Mutating an antibody Fv against a DUF2849 protein

The target was a DUF2849 domain-containing protein from Alphaproteobacteria: MAEPRSAKAGTVRAMTANRLRDGVVVYLATDGRWTEELEEARIAESDEEAKALEEQAKEAIEAREVVGAYTIAVEIEDGVPGAISVRERIRAAHRTTLTKDWYDVPL

The starting binder was an antibody Fv: VH: QVQLQESGPGLVKPSQTLSLTCSFSGFSLTNPIIIVGWIRQPSGKGLEWLAYIYHRDVKLYNPSLKSRLTISKDTSKNQVSLKITSVTAADTAVYFCAREFGKYFDYWGQGTLVTVSS VL: DIQMTQSTSSLSASVGDRVTITCRASQRIYYNLAWYQQKPGKAVKLLIYYTDYLESGVPSRFSGSGSGTDYTLTISSLQQEDFATYFCQQTEDDPSTFGQGTKLEIK

A model of the two together, with the target as the first chain:
Amino acid sequence: MAEPRSAKAGTVRAMTANRLRDGVVVYLATDGRWTEELEEARIAESDEEAKALEEQAKEAIEAREVVGAYTIAVEIEDGVPGAISVRERIRAAHRTTLTKDWYDVPL
Amino acid sequence: QVQLQESGPGLVKPSQTLSLTCSFSGFSLTNPIIIVGWIRQPSGKGLEWLAYIYHRDVKLYNPSLKSRLTISKDTSKNQVSLKITSVTAADTAVYFCAREFGKYFDYWGQGTLVTVSS
Amino acid sequence: DIQMTQSTSSLSASVGDRVTITCRASQRIYYNLAWYQQKPGKAVKLLIYYTDYLESGVPSRFSGSGSGTDYTLTISSLQQEDFATYFCQQTEDDPSTFGQGTKLEIK
Repeated sequence: MAEPRSAKAGTVRAMTANRLRDGVVVYLATDGRWTEELEEARIAESDEEAKALEEQAKEAIEAREVVGAYTIAVEIEDGVPGAISVRERIRAAHRTTLTKDWYDVPL
Repeated sequence: QVQLQESGPGLVKPSQTLSLTCSFSGFSLTNPIIIVGWIRQPSGKGLEWLAYIYHRDVKLYNPSLKSRLTISKDTSKNQVSLKITSVTAADTAVYFCAREFGKYFDYWGQGTLVTVSS
Repeated sequence: DIQMTQSTSSLSASVGDRVTITCRASQRIYYNLAWYQQKPGKAVKLLIYYTDYLESGVPSRFSGSGSGTDYTLTISSLQQEDFATYFCQQTEDDPSTFGQGTKLEIK
């Protein structure tokens, strides 16, 4: 079975947010945890799958695990997802400043 | 409780530099998810994003205007400023500052009108 | 840049009417769509984010829907205070762009 060499068509998506307790940039992983590593992110390859990511993120927001959740476009190189936009590359480089008061509604 | 307020010169002559200040309260730019941005609206027209500033002094500019824009912040004063150089009549607009949270602008100032006229 | 089109620039309606405002993107935006309300002399107000999430404090008569390139804002029973201009915004790609607005006027 031959693998496509130019399989860059079609947009793939990942879900990002900020972890509520410390503000760290996180990504929804395939096992349902929120990871700091974009390379571990669960990938959506269709609108249907992207909506499923959002529904999972909504549950995490309601459970007060994360805030500010949204999907982002990623490219896959050698099986590893990478951020496309400048904004998301900066976030994935994990340049956090941790403070105990980073979110204005802690409860 | 979150509030933003724009201040600016009202009237600016062509070719001058337009300087705007956003003063805000109820949040801090030390929060890594919060971004303050500038958006403008010419009379009877749509909204146009101009620039964002992020904690750690990361700045993003609308590419069509980048050469004329400078955004800066003073975190201790809760202020963000925007300068637009070499203004023309096309820069006449209401200028808004707004807080971005998770890619959406959840709080806006009331806007300040800037007119570029001889 | 992703172009956002609101095909209706002005819409007349009466209190109590069900109103639908549409927004079309020039390419798929994967639910990265917000709706804003603007009244003269007042701060712009976020109504809906990520297609169908209602912002805190926004009345439940507002709702959003859509997928792909086609998105809608619905007001289920129009109130006097809902006469305003409504803008959509895509947040899929930089620069973020807005529709030109739909003005909702009293009939």

The site ran from target Arg87 and Ile90 on a helix, facing the heavy chain, past Asn18, Gly23, Val67 and Tyr70, to a charged patch of Arg13, Asp47, Lys51 and Glu54, facing the light chain. Binder residues are labelled heavy or light and numbered sequentially along each chain. All structures and effects were computed, and none was confirmed by experiment.

Round 1 paired heavy Phe101→Trp with light Tyr31→Asp, replacing rings that rested on target Val67 and Lys51, respectively. The pair was predicted to weaken binding. No reliable pose emerged, though tryptophan may have been too bulky, or aspartate unwelcome near target Asp47 and Glu54.

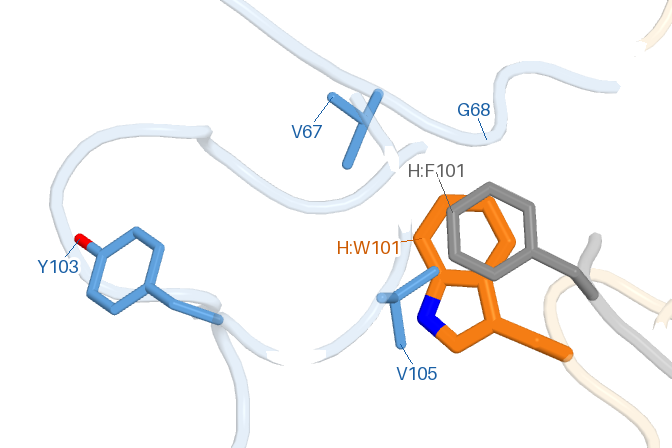
Heavy Phe101→Trp, with the old side chain gray, the new one orange, and target residues including Val67 and Gly68 blue. Each close-up shows one of several predicted models, with close polar atoms joined by dashes; the text counts only contacts that most of the models share.

Round 2 tried heavy Lys103→Phe and light Asp52→Gln. The lysine had touched target Tyr70 and Arg87, and the aspartate had formed a salt bridge with target Lys51. Predicted affinity hardly changed. Heavy Phe103 kept the Tyr70 contact, while light Gln52 had no stable partner. New contacts in a shifted pose, including a hydrogen bond from light Asn32 to the target Thr71 backbone, may have offset the lost bridge.

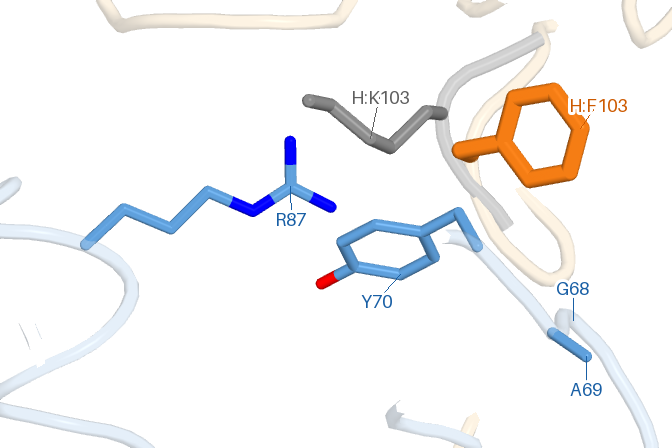
Heavy Lys103→Phe beside target Tyr70 and Arg87.

In round 3, heavy Asn31→His changed a residue lying against target Trp102, and heavy Gly102→Tyr one that grazed target Gly68 and Tyr70. The result was a predicted loss. The pose was uncertain, but a ring may simply not have fitted where glycine had been.

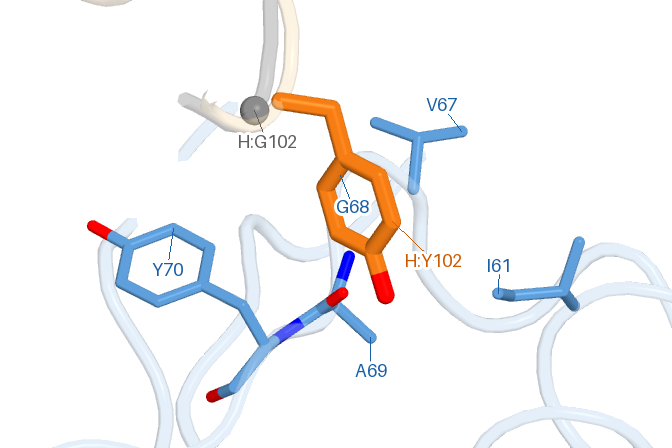
Heavy Gly102→Tyr, overlaid on the parent pose, near target Val67, Gly68 and Tyr70.

Round 4 combined heavy Glu100→Trp with light Tyr31→Asp. The glutamate had bridged to target Arg87, and the tyrosine had leaned on target Lys51. These mutations were expected to hurt. With no dependable structure, the lost charge pair was only one candidate cause, since light Asp31 had also featured in round 1.

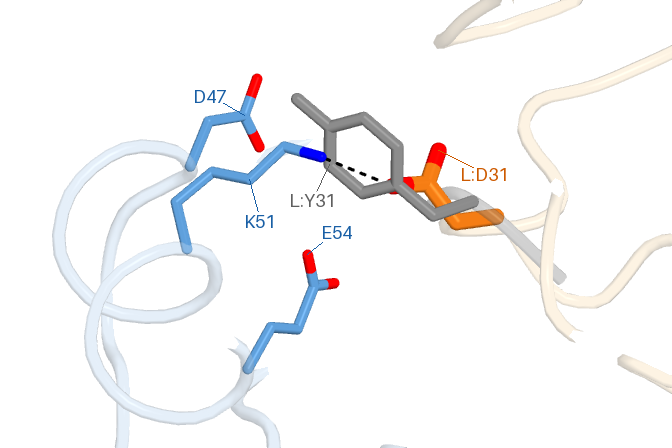
Light Tyr31→Asp among target Asp47, Lys51 and Glu54.

Round 5 made heavy Gly26→Asp, at a position without a lasting target contact, and light Tyr30→Asn, where the ring lay against target Arg13. Predicted affinity decreased, and the binder could not be placed reliably. Aromatic rings stack well on arginine, a role asparagine would probably fill poorly.

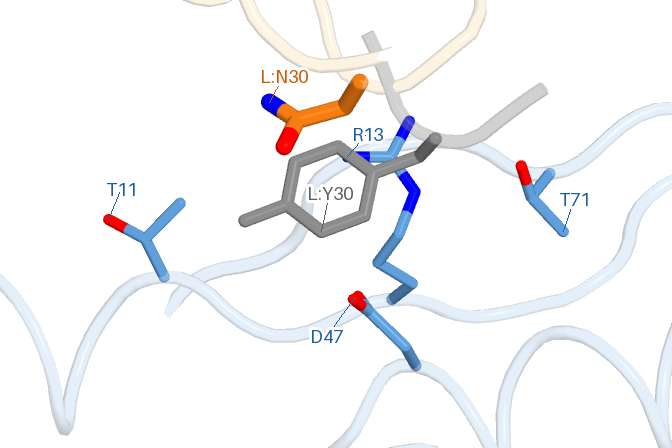
Light Tyr30→Asn near target Thr11 and Arg13.

Round 6 revisited that noncontacting glycine with heavy Gly26→Tyr and added heavy Tyr54→Thr, whose ring had brushed target Arg91. The combination was predicted to be deleterious. Its contacts were unresolved; losing either the glycine's flexibility or the ring's bulk could have mattered.

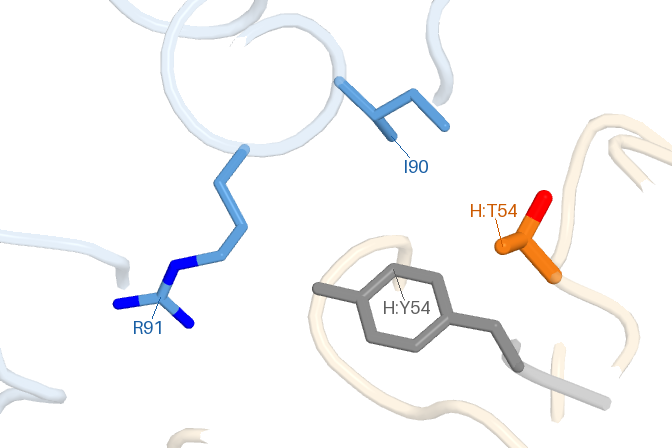
Heavy Tyr54→Thr beside target Ile90 and Arg91.

Round 7 brought heavy Arg56→Asp and Glu100→Tyr together with light Arg28→Asn and Tyr30→Glu. Heavy Arg56 had skimmed target residues 95 to 97, heavy Glu100 and light Arg28 had bridged to target Arg87 and Asp47, and light Tyr30 had covered target Arg13. Predicted affinity fell sharply. No trustworthy pose remained, plausibly because charge pairing was stripped from both chains at once.

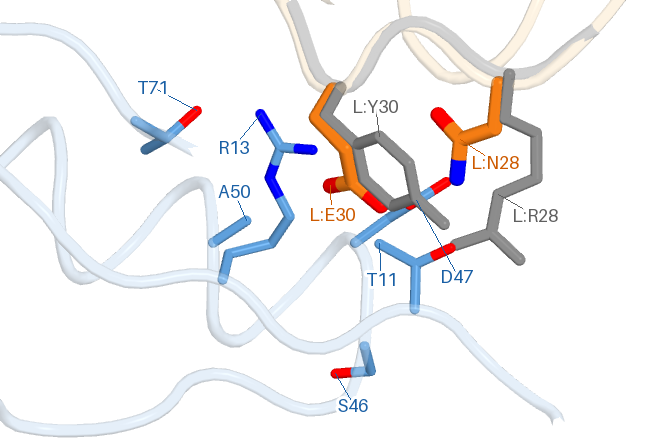
Light Tyr30→Glu and Arg28→Asn, overlaid on the parent pose, with target Arg13 and Asp47.

Round 8 tested heavy Arg99→Ile and light Tyr53→Phe. The arginine had no regular target partner, whereas the tyrosine hydrogen-bonded to target Glu54 and touched Lys58. The pair was predicted to be neutral. Heavy Ile99 stayed out of contact, and light Phe53 lay against target Glu54, Lys58 and Ile61, perhaps trading hydrogen bonds for comparable nonpolar contact.

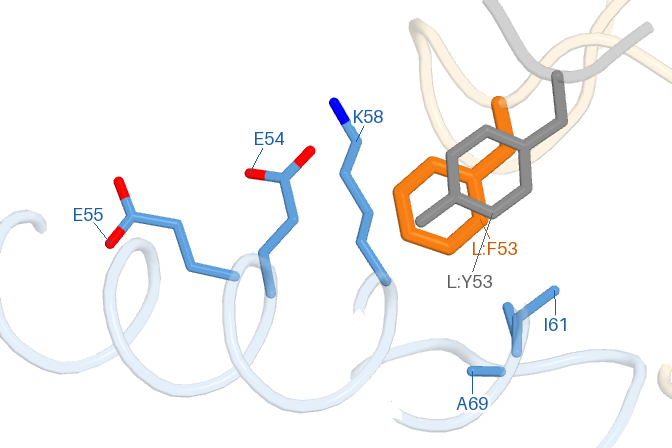
Light Tyr53→Phe with target Glu54, Lys58 and Ile61.

Round 9 joined heavy Ile33→Ser to heavy Phe101→Trp. Both old residues had touched target Val67, and the isoleucine also reached target Asn18 and Trp102. Binding was predicted to weaken, with no clear pose to inspect. Heavy Trp101 had now appeared in two predicted losses, suggesting a poor fit, although it was never tested alone.

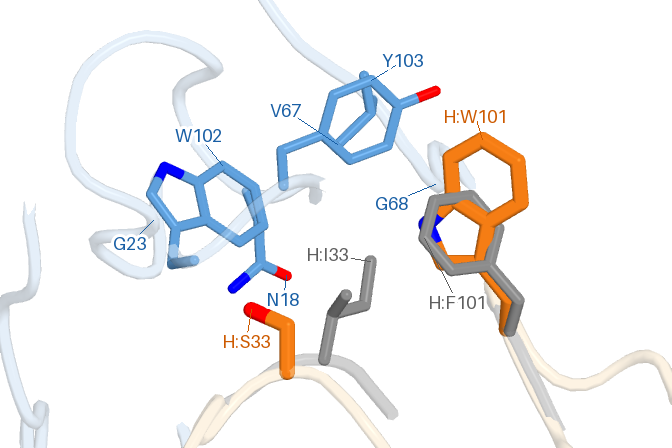
Heavy Ile33→Ser and Phe101→Trp, overlaid on the parent pose, near target Asn18, Val67 and Trp102.

Round 10 introduced heavy Lys103→Val with light Tyr30→Arg, Tyr31→Phe and Tyr50→Phe. The lysine had contacted target Tyr70 and Arg87. The tyrosines had met target Arg13, Lys51 and Glu54, respectively, with light Tyr50 also hydrogen-bonding to target Thr71. A large predicted loss followed. The structure was too uncertain to assign blame, but light Arg30 could have repelled target Arg13.

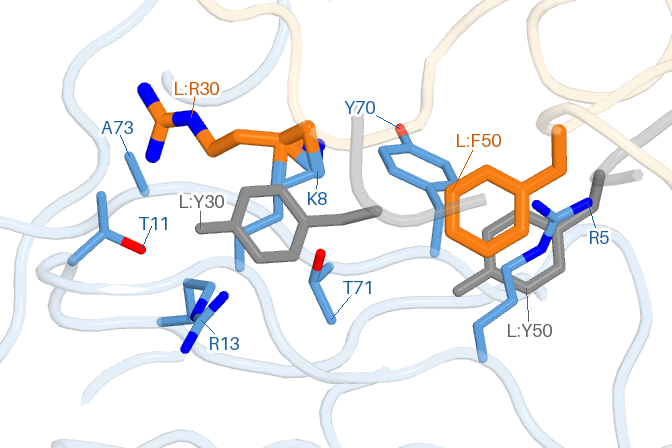
Light Tyr30→Arg and Tyr50→Phe with target Arg13, Tyr70 and Thr71.

Round 11, still working from the starting design, made heavy Tyr54→Phe and light Tyr31→Lys. The former tyrosine had only brushed target Arg91, and the latter had rested on target Lys51. Predicted affinity increased greatly, and this variant became the parent sequence. In a shifted pose, heavy Phe54 met target Ile90, heavy Leu60 reached target Val86, and light Asp94 hydrogen-bonded to the backbone of target Val86 and Arg87. Dropping the hydroxyl may have let the ring settle on the nonpolar part of the helix. Light Lys31 had no fixed partner, though its charge may have suited the nearby acids.

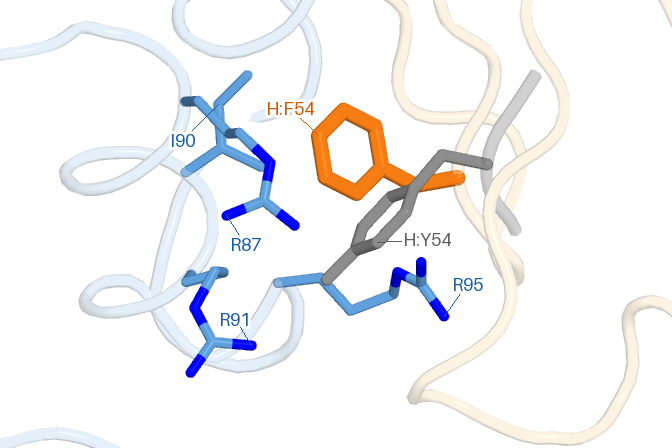
Heavy Tyr54→Phe beside target Arg87, Ile90 and Arg91.

Round 12 applied heavy Pro32→Gln, Tyr52→Arg and Glu100→Pro, plus light Arg28→Ser. The proline had sat against target Gly23 and the tyrosine had grazed target Arg87, while the glutamate and arginine bridged to target Arg87 and Asp47. The set was expected to hurt. The binder took up a different pose, where heavy Gln32 just reached target Arg21 and the other new residues made no lasting contact. The missing salt bridges probably contributed.

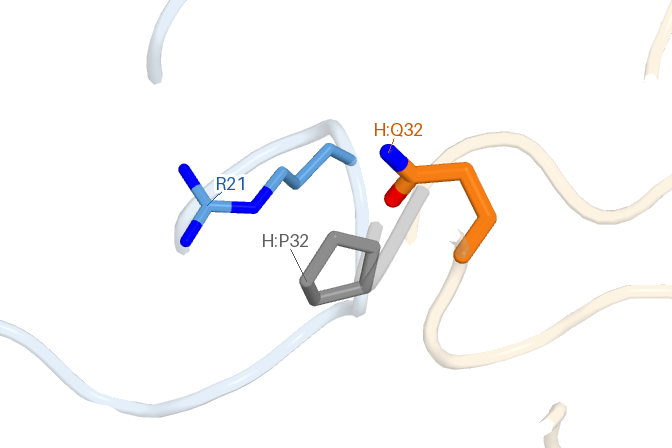
Heavy Pro32→Gln near target Arg21, with the parent overlaid on the new pose.

Round 13 comprised heavy Thr30→Ser, Phe54→Tyr, Glu100→Asp and Lys103→Arg. The threonine had no consistent contact, and the others had engaged target Ile90, Arg87 and Tyr70, respectively. Together they were predicted to weaken binding. Heavy Asp100 kept the salt bridge and heavy Tyr54 still touched target Ile90. Heavy Arg103 bridged to target Glu88 but also came close to target Arg87. That repulsion, or the restored hydroxyl, may have outweighed the new bridge.

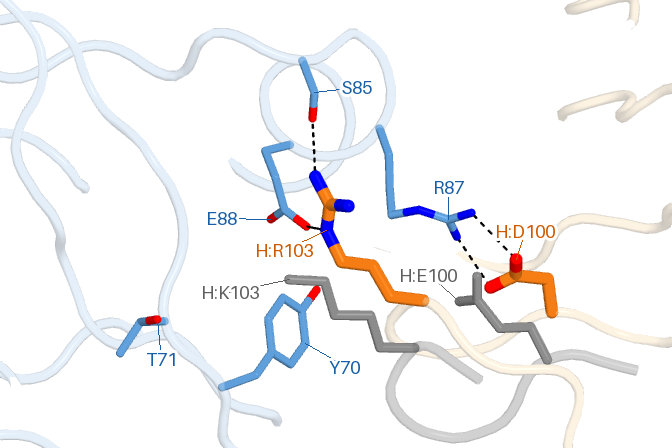
Heavy Lys103→Arg and Glu100→Asp with target Tyr70, Arg87 and Glu88.

Round 14 made heavy Ile35→Glu, where isoleucine had lightly touched target Arg87, and heavy Tyr104→Arg, where tyrosine had no stable contact. The pair was predicted to strengthen binding and entered the parent sequence. Heavy Glu35 formed a salt bridge with target Arg87, heavy Tyr52 closed against the same arginine, and heavy Arg104 only skimmed target Gly68. The added charge pairing seemed the likelier explanation, and the predicted gain came despite light Asp94 losing its hydrogen bonds.

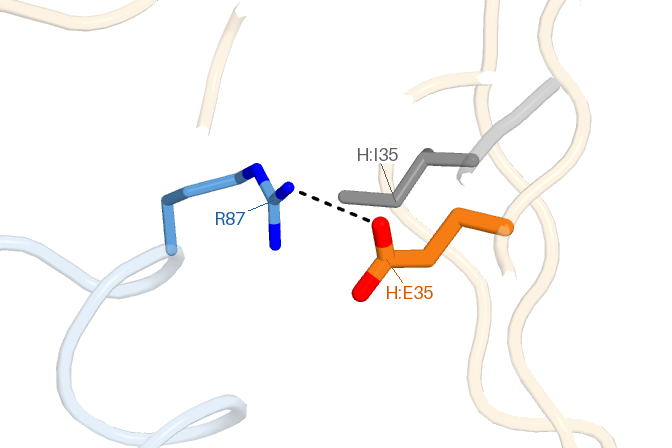
Heavy Ile35→Glu beside target Arg87.

Round 15 tried heavy Ile33→Ala and Val58→Ala. In the parent sequence, the isoleucine touched target Gly23 and Trp102, and the valine touched target Ile90. Predicted affinity stayed about level, so neither was kept. Heavy Ala33 nestled against target Asn18 and made a backbone-to-backbone hydrogen bond with target Gly23, while heavy Ala58 still reached Ile90. Hydrogen bonds lost from light Tyr49 and Tyr53 may have cancelled any benefit.

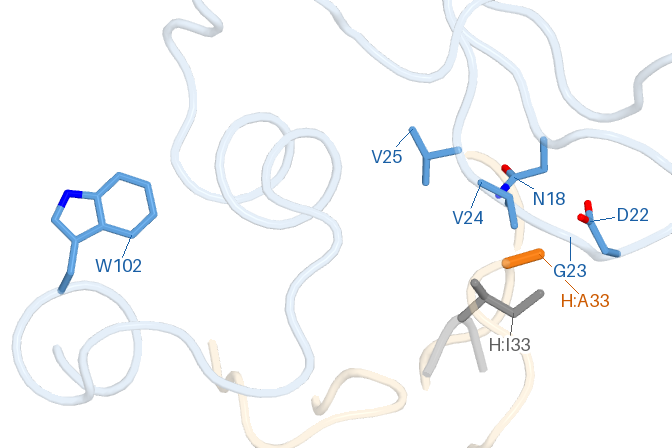
Heavy Ile33→Ala with target Asn18, Gly23 and Trp102.

Round 16 paired heavy Val58→Ala with heavy Lys103→Ala, shortening the valine on target Ile90 and the lysine on target Tyr70 and Arg87. This was predicted to be neutral, leaving the parent sequence unchanged. The alanines retained contact with Ile90 and Arg87, respectively. Light Asp94 regained its hydrogen bonds as light Tyr49 and Tyr53 lost theirs, apparently an even exchange.

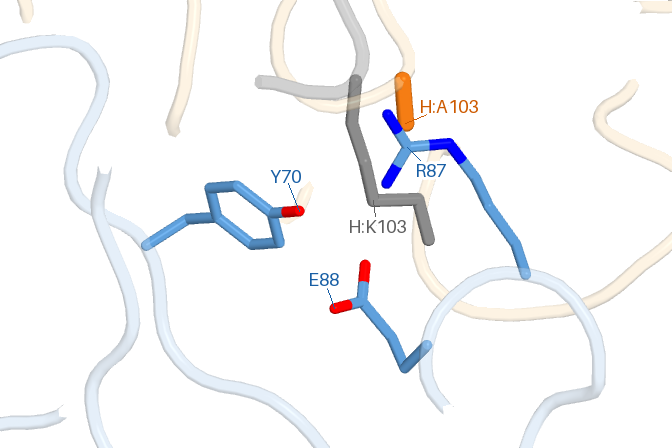
Heavy Lys103→Ala near target Tyr70, Arg87 and Glu88.

Round 17 combined heavy Ile33→Ala, Val58→Ala and Lys103→Ala with light Tyr53→Lys. The heavy residues had touched target Gly23, Trp102, Ile90, Tyr70 and Arg87. The tyrosine had hydrogen-bonded to the target Glu54 backbone and lain against target Lys58, Ile61 and Ala69. The result was a predicted gain, and all four were kept. Heavy Ala33 again bonded to the target Gly23 backbone, and heavy Pro32 settled on target Gly23 and Val24. Light Lys53 found no steady partner, so its contacts did not explain the result. Smaller side chains may have allowed a closer fit, but the three alanines were never tested together without the lysine.

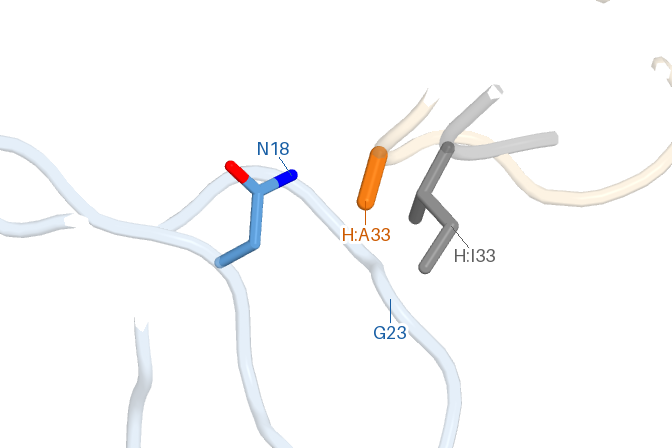
Heavy Ile33→Ala beside target Asn18 and Gly23, with the parent overlaid on the new pose.

The best design carried the mutations of rounds 11, 14 and 17, and was predicted to bind far better than the start: VH: QVQLQESGPGLVKPSQTLSLTCSFSGFSLTNPAIEVGWIRQPSGKGLEWLAYIFHRDAKLYNPSLKSRLTISKDTSKNQVSLKITSVTAADTAVYFCAREFGARFDYWGQGTLVTVSS VL: DIQMTQSTSSLSASVGDRVTITCRASQRIYKNLAWYQQKPGKAVKLLIYYTDKLESGVPSRFSGSGSGTDYTLTISSLQQEDFATYFCQQTEDDPSTFGQGTKLEIK

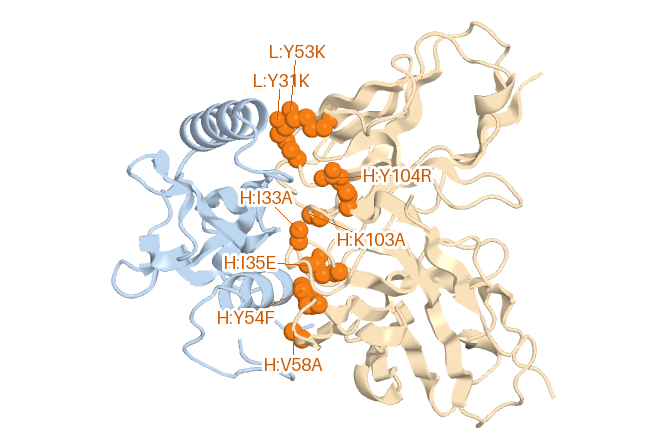
The final complex, with the target pale blue, the binder pale orange, and side chains that differ from the start as orange spheres.

The predictions favored surrounding target Arg87 with acids at heavy 35 and 100 and rings at heavy 52 and 54. Nearby, nonpolar heavy Phe54, Ala58 and Leu60 covered target Ile90 and Val86. Heavy Phe101 sat on target Val67, while heavy Pro32 and a small residue at heavy 33 fitted against target Gly23. Alanine sufficed at heavy 103, beside target Tyr70.

On the light chain, the predictions favored complementary charges: light Arg28 for target Asp47, light Glu92 for target Arg13, and light Lys31, which in the final model bridged to target Glu54. The rings of light Tyr30 and Tyr50 lay against target Arg13 and Tyr70, and polar light Asn32 and Asp94 hydrogen-bonded to the target backbone.

The predictions argued against replacing heavy Glu100, light Arg28 or light Tyr30, enlarging heavy 26, 101 or 102, and placing aspartate at light 31 or arginine at heavy 103. Each of those mutations was tested alongside others, so the cautions were firmest where several different substitutions agreed, as at heavy 100 and light 30.